The target was a bacterial DUF5615 domain-containing protein: MKILLDTCINARVRTDLQTAGYDVVWSGDWPKDPGDEEILATAYRESRILVTLDKDFGELAILRGNPHCGILRLVNLSTKEQSIVCLRVLQLYGDELFSGAIVTAELDRVRIRPPENRA

The starting binder was a nanobody, numbered sequentially here: EVQLVESGGRLVRTGGSLRLSCAASGLTLRDLFVSWFRQAPGKEREVVADILPGSGATMHADFVKGRFTISRDNAKNTVYLQMNSLKPEDTAVYYCARIEKGELILIFHWGQGTQVTVSS

In silico complex, binder last:
Amino acid sequence: MKILLDTCINARVRTDLQTAGYDVVWSGDWPKDPGDEEILATAYRESRILVTLDKDFGELAILRGNPHCGILRLVNLSTKEQSIVCLRVLQLYGDELFSGAIVTAELDRVRIRPPENRA
Amino acid sequence: EVQLVESGGRLVRTGGSLRLSCAASGLTLRDLFVSWFRQAPGKEREVVADILPGSGATMHADFVKGRFTISRDNAKNTVYLQMNSLKPEDTAVYYCARIEKGELILIFHWGQGTQVTVSS
């Protein structure tokens, strides 16, 4: 399963996901921040689930209709909680995310917006 | 319906050890995502450890790393939390939860909790 981590995601999450066997790209390794639209476009082009803290990616997907291969937004988590919650959601909802779901995850609260073509 | 029963919480001295158990009837815990949480009085609940279905891969919170270990005994259909080098800060009610995938939400099924008290 292929993942793109947004720059705001703690670098430890990259390491923990790689150890768990995910194919991970972290935009924090890139020479320049290309901005949210290009990050989302790259995730779509490479068939990667995008992981972020930022609501703006959901807005690009929902309000502007930008294509994507799933968005996981982590909310109200400390840096030390990001890896556990990220791995939990990927394990349980990875297939839904890859099909274009948008997931918002807190420590003990996870909500799923299903893909538009699900109905 | 499946019920989770925690046991093993008690008073222990600083530096001591304790093993908590989470047993289930009616379901095979190997196929379930199981987690230990804890909550001290006046504090927010926090995750302690997760064990994944099937493989049994584990994840531990940083504040317990090296001291606590989650494990599963498939033959006994039981998940354990081994707690070593206990500190007064570990005093809390410990909850076992199974995590169920819902279509639109993640569903947490909580046990009743078991009290762990660590004295100085």

All structures and outcomes below were predicted by a structural model and, though plausible, have not been checked by experiment.

## Mutant 1: K101→Y and G102→V

The substitutions K101→Y and G102→V, side by side in the binder's CDR3 loop, were predicted to impair binding severely relative to the starting design. Originally, K101 had formed a salt bridge with target E96, hydrogen-bonded to the backbone of target L92, and rested against target L92 and Y93. The backbone of G102 had hydrogen-bonded to that same tyrosine.

The mutant could not be placed reliably on the target, so there were no new contacts to examine. With both residues changed together, the loss could not be assigned to either one. The starting design remained the current lead.

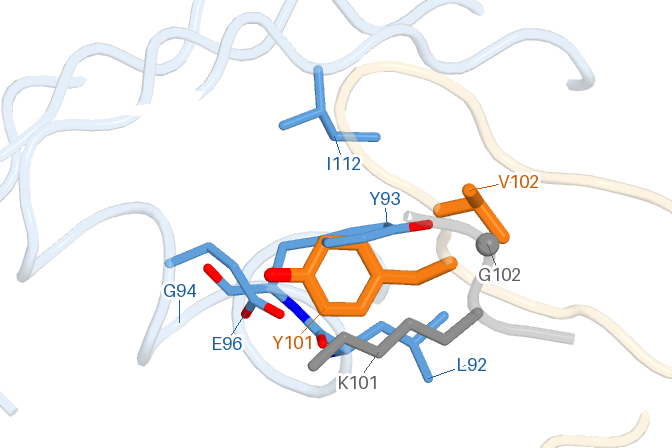
K101→Y and G102→V are laid onto the earlier design's pose, with old side chains in gray, new ones in orange, and target L92, Y93, G94, E96 and I112 in blue. These views use one predicted model apiece and draw its polar contacts as dashes; the discussion ignores those that don't recur across predictions.

## Mutant 2: K101→Y

With K101→Y alone, predicted affinity was much lower than for the current lead. Again no dependable binding arrangement emerged, so replacing the lysine was enough to cause a large loss. Lysine combines a flexible hydrocarbon stem, suited to lying against target L92 and Y93, with a positive tip that can pair with target E96. Tyrosine offers a nonpolar surface too, but it is uncharged and more rigid, and probably could not fill both roles. The substitution was dropped.

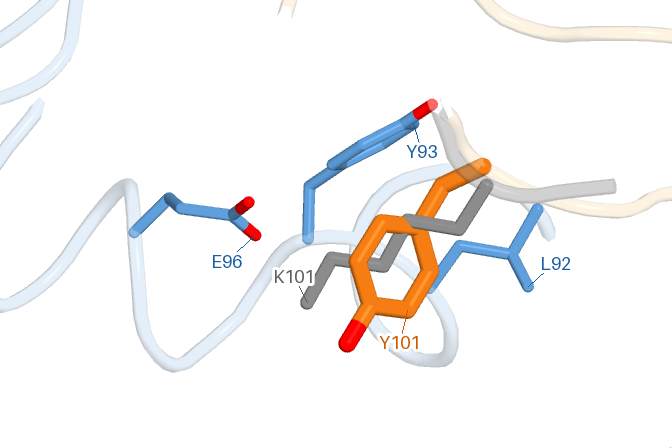
K101→Y is shown with target L92, Y93 and E96.

## Mutant 3: G102→W

The CDR3 substitution G102→W was predicted to destabilize the complex greatly. Glycine had reached target Y93 through a backbone hydrogen bond, whereas the position of the tryptophan mutant was too uncertain to assign contacts.

A residue that binds through its backbone is not necessarily free to vary. Glycine fits tight spaces and adopts backbone angles that other residues resist, and a large indole ring may have crowded the site or reshaped the loop. The current lead kept G102.

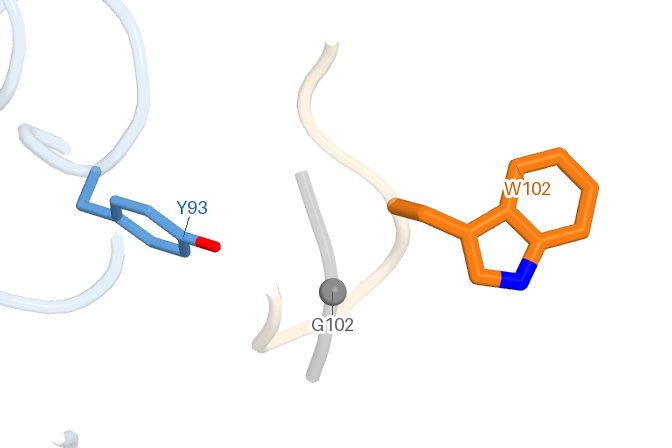
G102→W is shown beside target Y93.

## Mutant 4: I105→E

Further along CDR3, I105→E made predicted binding stronger. The backbone at this position hydrogen-bonded to target Y93 both before and after, so the direct contacts did not explain the gain.

One possibility was that isoleucine had no nonpolar partner here, and that a charged side chain was more comfortable facing water. Glutamate may also have felt a longer-range attraction to target R111, although no salt bridge appeared. This mutant became the current lead, and E105 was carried forward.

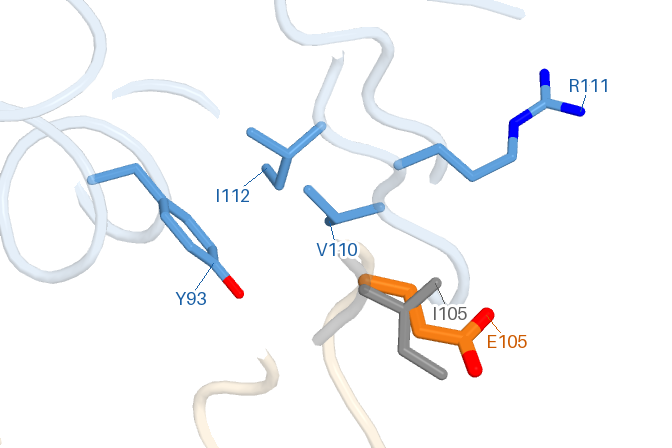
I105→E is shown with target Y93, V110, R111 and I112.

## Mutant 5: L104→Y

The neighbouring substitution L104→Y left predicted affinity about the same. Like leucine, tyrosine lay against target P114 and made a backbone-to-backbone hydrogen bond with target I112. A proline ring can accommodate either an aliphatic or an aromatic partner, which may be why the two side chains served equally well. With no clear advantage from the change, the current lead retained L104.

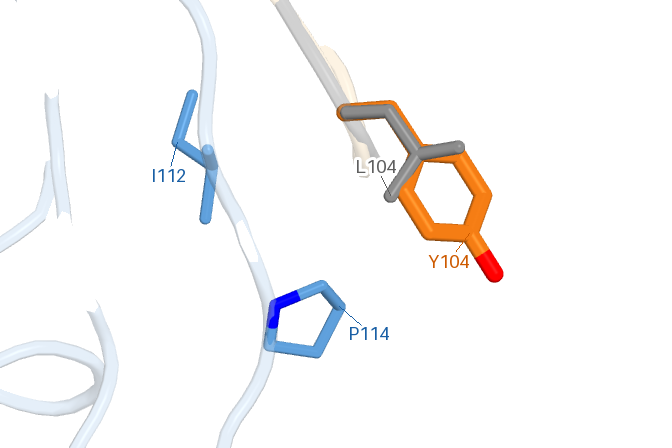
L104→Y is shown with target I112 and P114.

## Mutant 6: L52→S

In CDR2, L52→S was predicted to improve binding. Leucine had leaned against target Q91, and serine formed a hydrogen bond with it instead.

Glutamine ends in a polar amide, an indifferent partner for a bulky hydrocarbon. The new hydrogen bond was a tempting explanation, but the substitution also removed bulk and nonpolar surface, and that relief alone could have produced the gain. S52 joined E105 in the current lead.

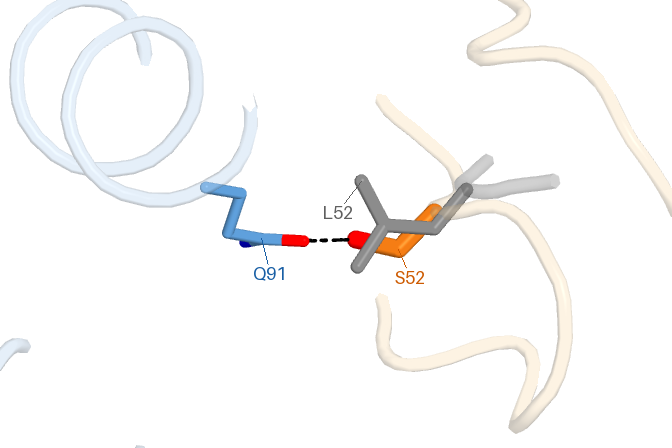
L52→S is shown next to target Q91.

## Mutant 7: F33→Q and F108→N

When F33→Q in CDR1 was combined with F108→N in CDR3, predicted binding was far weaker. In the current lead, binder F33 covered target R88, Q91 and L92, while binder F108 sat against target D108, which shared its number by coincidence. The model found no convincing placement for the mutant.

Both substitutions exchanged a broad aromatic face for a smaller polar amide, so a loss of close packing was a plausible cause. The pair did not reveal how much each position mattered, and neither substitution was kept.

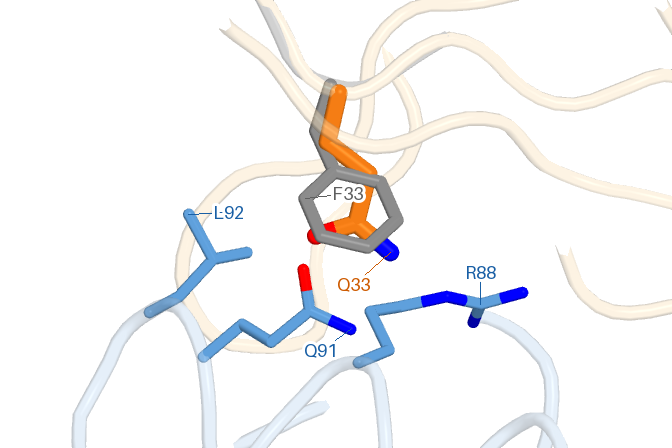
F33→Q is shown with target R88, Q91 and L92, with the mutant laid onto the earlier design's pose.

## Mutant 8: M59→W

After the CDR2 substitution M59→W, predicted affinity was lower. Methionine had touched D16, I84 and L87 on the target's helices, but tryptophan reached only I84. Elsewhere, binder V47 lost contact with target E81, binder D62 parted from target R12, and the hydrogen bond between binder S52 and target Q91 disappeared. A new one joined binder S35 to target R88.

Methionine can bend to follow an uneven surface. The scattered changes suggested that the rigid ring fitted less well and shifted the binder. M59 stayed in the current lead.

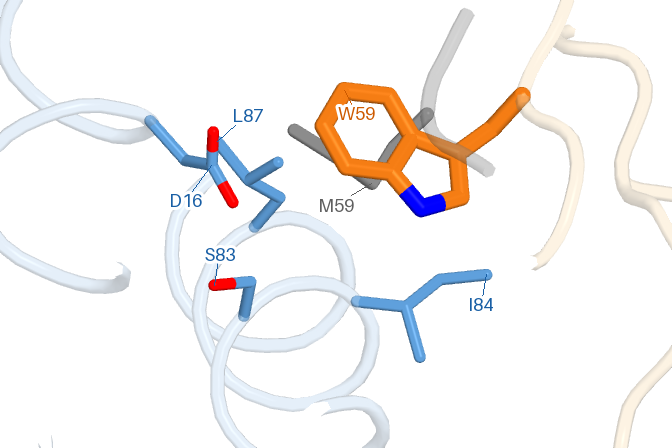
M59→W is shown with target D16, S83, I84 and L87.

## Mutant 9: F33→L

In CDR1, F33→L had little effect on predicted binding. Leucine preserved the contacts with target R88 and L92 and gave up the one with target Q91. An aromatic ring therefore seemed unnecessary here, perhaps because another sizeable nonpolar group could cover the target's leucine and the hydrocarbon part of its arginine. The current lead was unchanged and still carried F33.

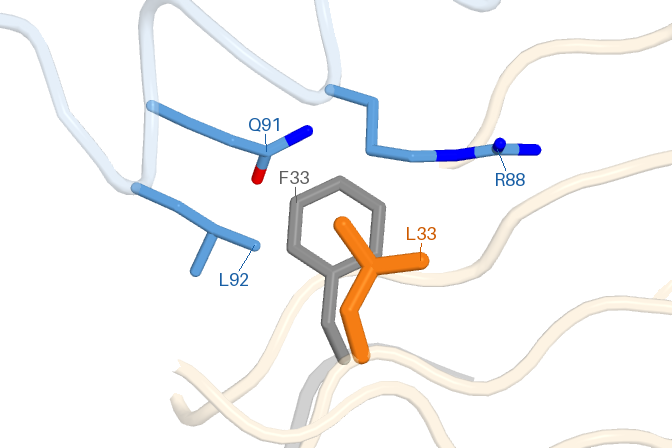
F33→L is shown against target R88, Q91 and L92.

## Mutant 10: F108→R

The CDR3 substitution F108→R was predicted to impair binding sharply. Phenylalanine had rested against D108 in a target loop, and with arginine in its place the model could not settle on a bound arrangement.

Placing a positive charge near an aspartate can look attractive, but a salt bridge needs suitable geometry and must repay the cost of stripping water from both groups. The ring's shape and nonpolar surface probably mattered more here than charge pairing. Arginine was not carried forward.

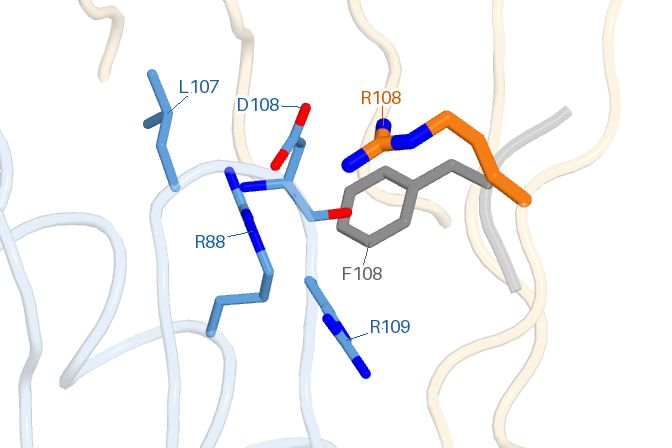
Binder F108→R is shown with target R88, L107, D108 and R109.

## Mutant 11: F108→S

At the same position, F108→S gave weaker predicted binding than the current lead. Serine only grazed target D108. Nearby, binder L106 lost both its contact with target L92 and its backbone hydrogen bond to the backbone of target V110.

New contacts appeared between binder S35 and target R88, binder R45 and target L107, and the backbone of binder V47 and target E81, but they evidently did not compensate. The phenylalanine may have helped hold CDR3 against the target's strand, and it was retained.

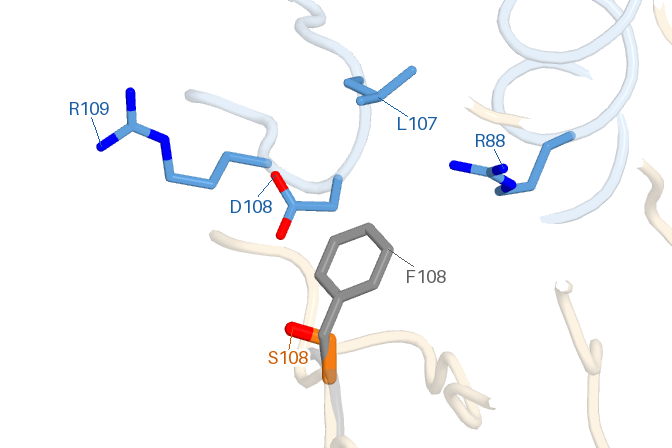
Binder F108→S is shown with target R88, L107, D108 and R109.

## Mutant 12: L104→Q and E105→R

Together, the CDR3 substitutions L104→Q and E105→R were predicted to destabilize the complex. Their backbone hydrogen bonds, to target I112 and Y93 respectively, survived, but Q104 did not reproduce leucine's contact with target P114. Farther away, binder R45 lost its salt bridge to target D108, and binder V47 and D62 separated from target E81 and R12, respectively.

Uncovering the proline could have been costly, as could placing a positive charge near target R111. The two effects could not be separated, and the current lead kept L104 and E105.

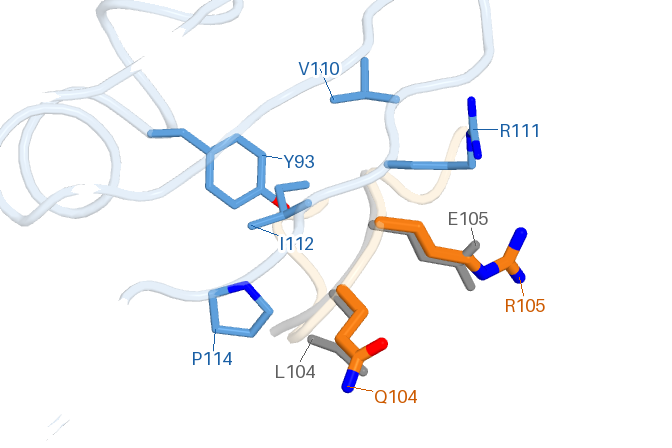
L104→Q and E105→R are shown with target Y93, V110, R111, I112 and P114.

## Mutant 13: F108→T

With F108→T in CDR3, predicted affinity was much lower. Threonine hydrogen-bonded to the backbone of target D108, replacing the ring's contact with that residue. Binder F37 also met target D108, and binder L106 met target R109. As in the serine mutant, however, L106 lost its contact with target L92 and its backbone pairing with target V110.

This repeated pattern supported the idea that the ring helped position the loop, a role that an added hydrogen bond did not replace. The contacts did not make clear why threonine fared worse than serine. The substitution was set aside.

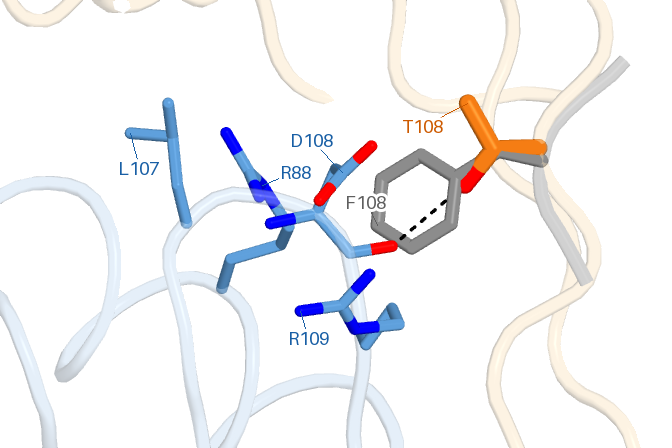
Binder F108→T is shown with target R88, L107, D108 and R109.

## Mutant 14: S52→G

In CDR2, S52→G left predicted binding essentially unchanged. Glycine lost serine's hydrogen bond and scarcely reached target Q91, and binder V47 no longer touched target E81.

This result helped interpret L52→S. Had the hydrogen bond driven that gain, removing the hydroxyl should have carried a cost, so the benefit more likely came from removing leucine. The current lead continued with S52.

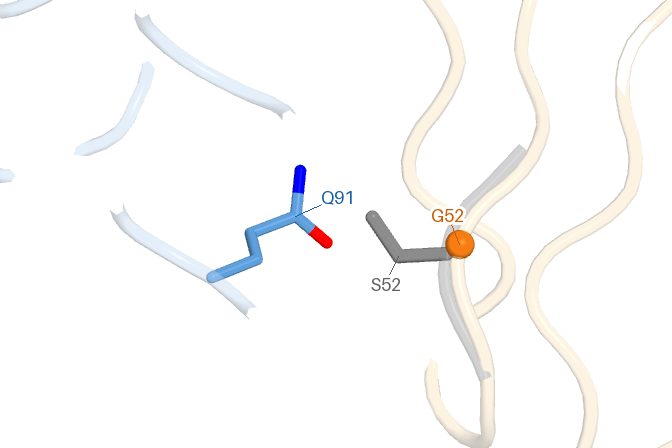
S52→G is shown beside target Q91.

## Mutant 15: L32→Y and D50→Q

The combination of L32→Y in CDR1 and D50→Q in CDR2 was predicted to stabilize the complex. Position 32 had no persistent contact with the target as either residue. D50 had touched target I84 and formed a salt bridge with target R88. Q50 still touched I84, and hydrogen-bonded both to its backbone and to R88.

Binder M59 also gained a contact with target S83, as did binder F108 with target R88. Meanwhile binder S52 lost its hydrogen bond to target Q91, and binder D62 and L106 no longer lay against target R12 and L92, respectively.

Glutamine is longer than aspartate and can donate as well as accept hydrogen bonds, which may have suited this helix. Y32 could also have helped indirectly by shaping CDR1, so neither substitution could be credited alone. Both entered the current lead.

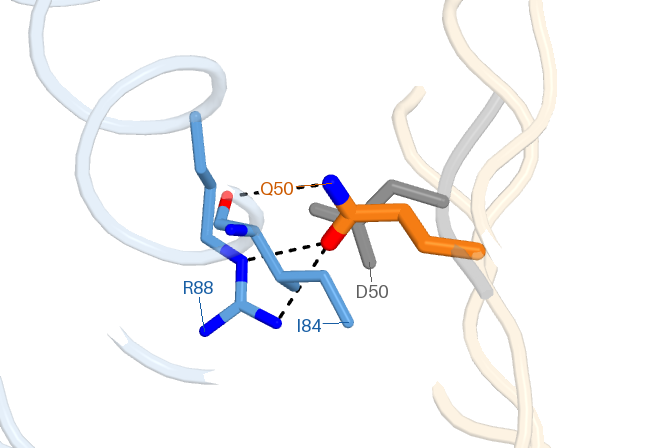
D50→Q is shown with target I84 and R88.

## Mutant 16: M59→V

The CDR2 substitution M59→V made predicted binding much weaker. Methionine had spanned target D16, S83, I84 and L87, whereas valine kept only I84 and L87. Binder E46 gained a salt bridge with target K80, but binder R45 lost its own with target D108. In CDR3, L104 lost its backbone pairing with target I112, and L106 left target R88.

Since both a larger and a smaller side chain had been unfavorable, methionine's reach and flexibility probably counted for more than hydrophobicity alone. Valine was not adopted.

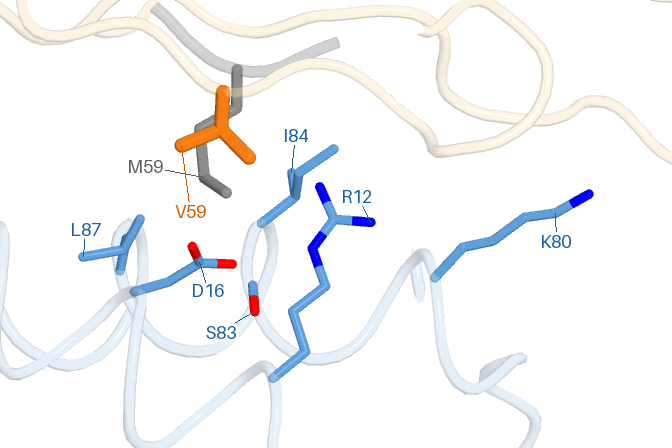
M59→V is shown with target R12, D16, K80, S83, I84 and L87.

## The best design and what the target favored

The best design carried L32→Y, D50→Q, L52→S and I105→E, and its predicted affinity was much higher than that of the starting design. Its interface was modelled with confidence.

Its sequence was: EVQLVESGGRLVRTGGSLRLSCAASGLTLRDYFVSWFRQAPGKEREVVAQISPGSGATMHADFVKGRFTISRDNAKNTVYLQMNSLKPEDTAVYYCARIEKGELELIFHWGQGTQVTVSS

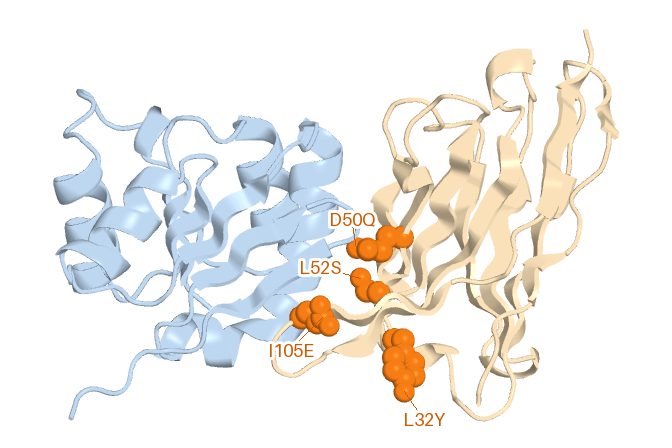
The whole final complex is shown with the target in pale blue, the binder in pale orange, and side chains that differ from the start as orange spheres.

In the binder's CDR3, the predictions favored lysine at 101 to meet target L92, Y93 and E96, glycine at 102, and phenylalanine at 108 against target R88 and D108. Binder residues 104 and 106 paired through their backbones with the target strand at I112 and V110. Leucine or tyrosine served at 104, and glutamate was preferred to isoleucine at 105.

Against the target's helices, the predictions favored phenylalanine or leucine at binder position 33, a small residue at 52, flexible methionine at 59, and glutamine at 50 when accompanied by tyrosine at 32. The binder's framework also took part, with F37 and V47 against target L107 and salt bridges from R45 to target D108 and from D62 to target R12, although these positions were never varied.

The changes to avoid, according to the predictions, were tyrosine at 101, bulk at 102, polar or charged replacements at 108, tryptophan or valine at 59, and glutamine at 104 combined with arginine at 105.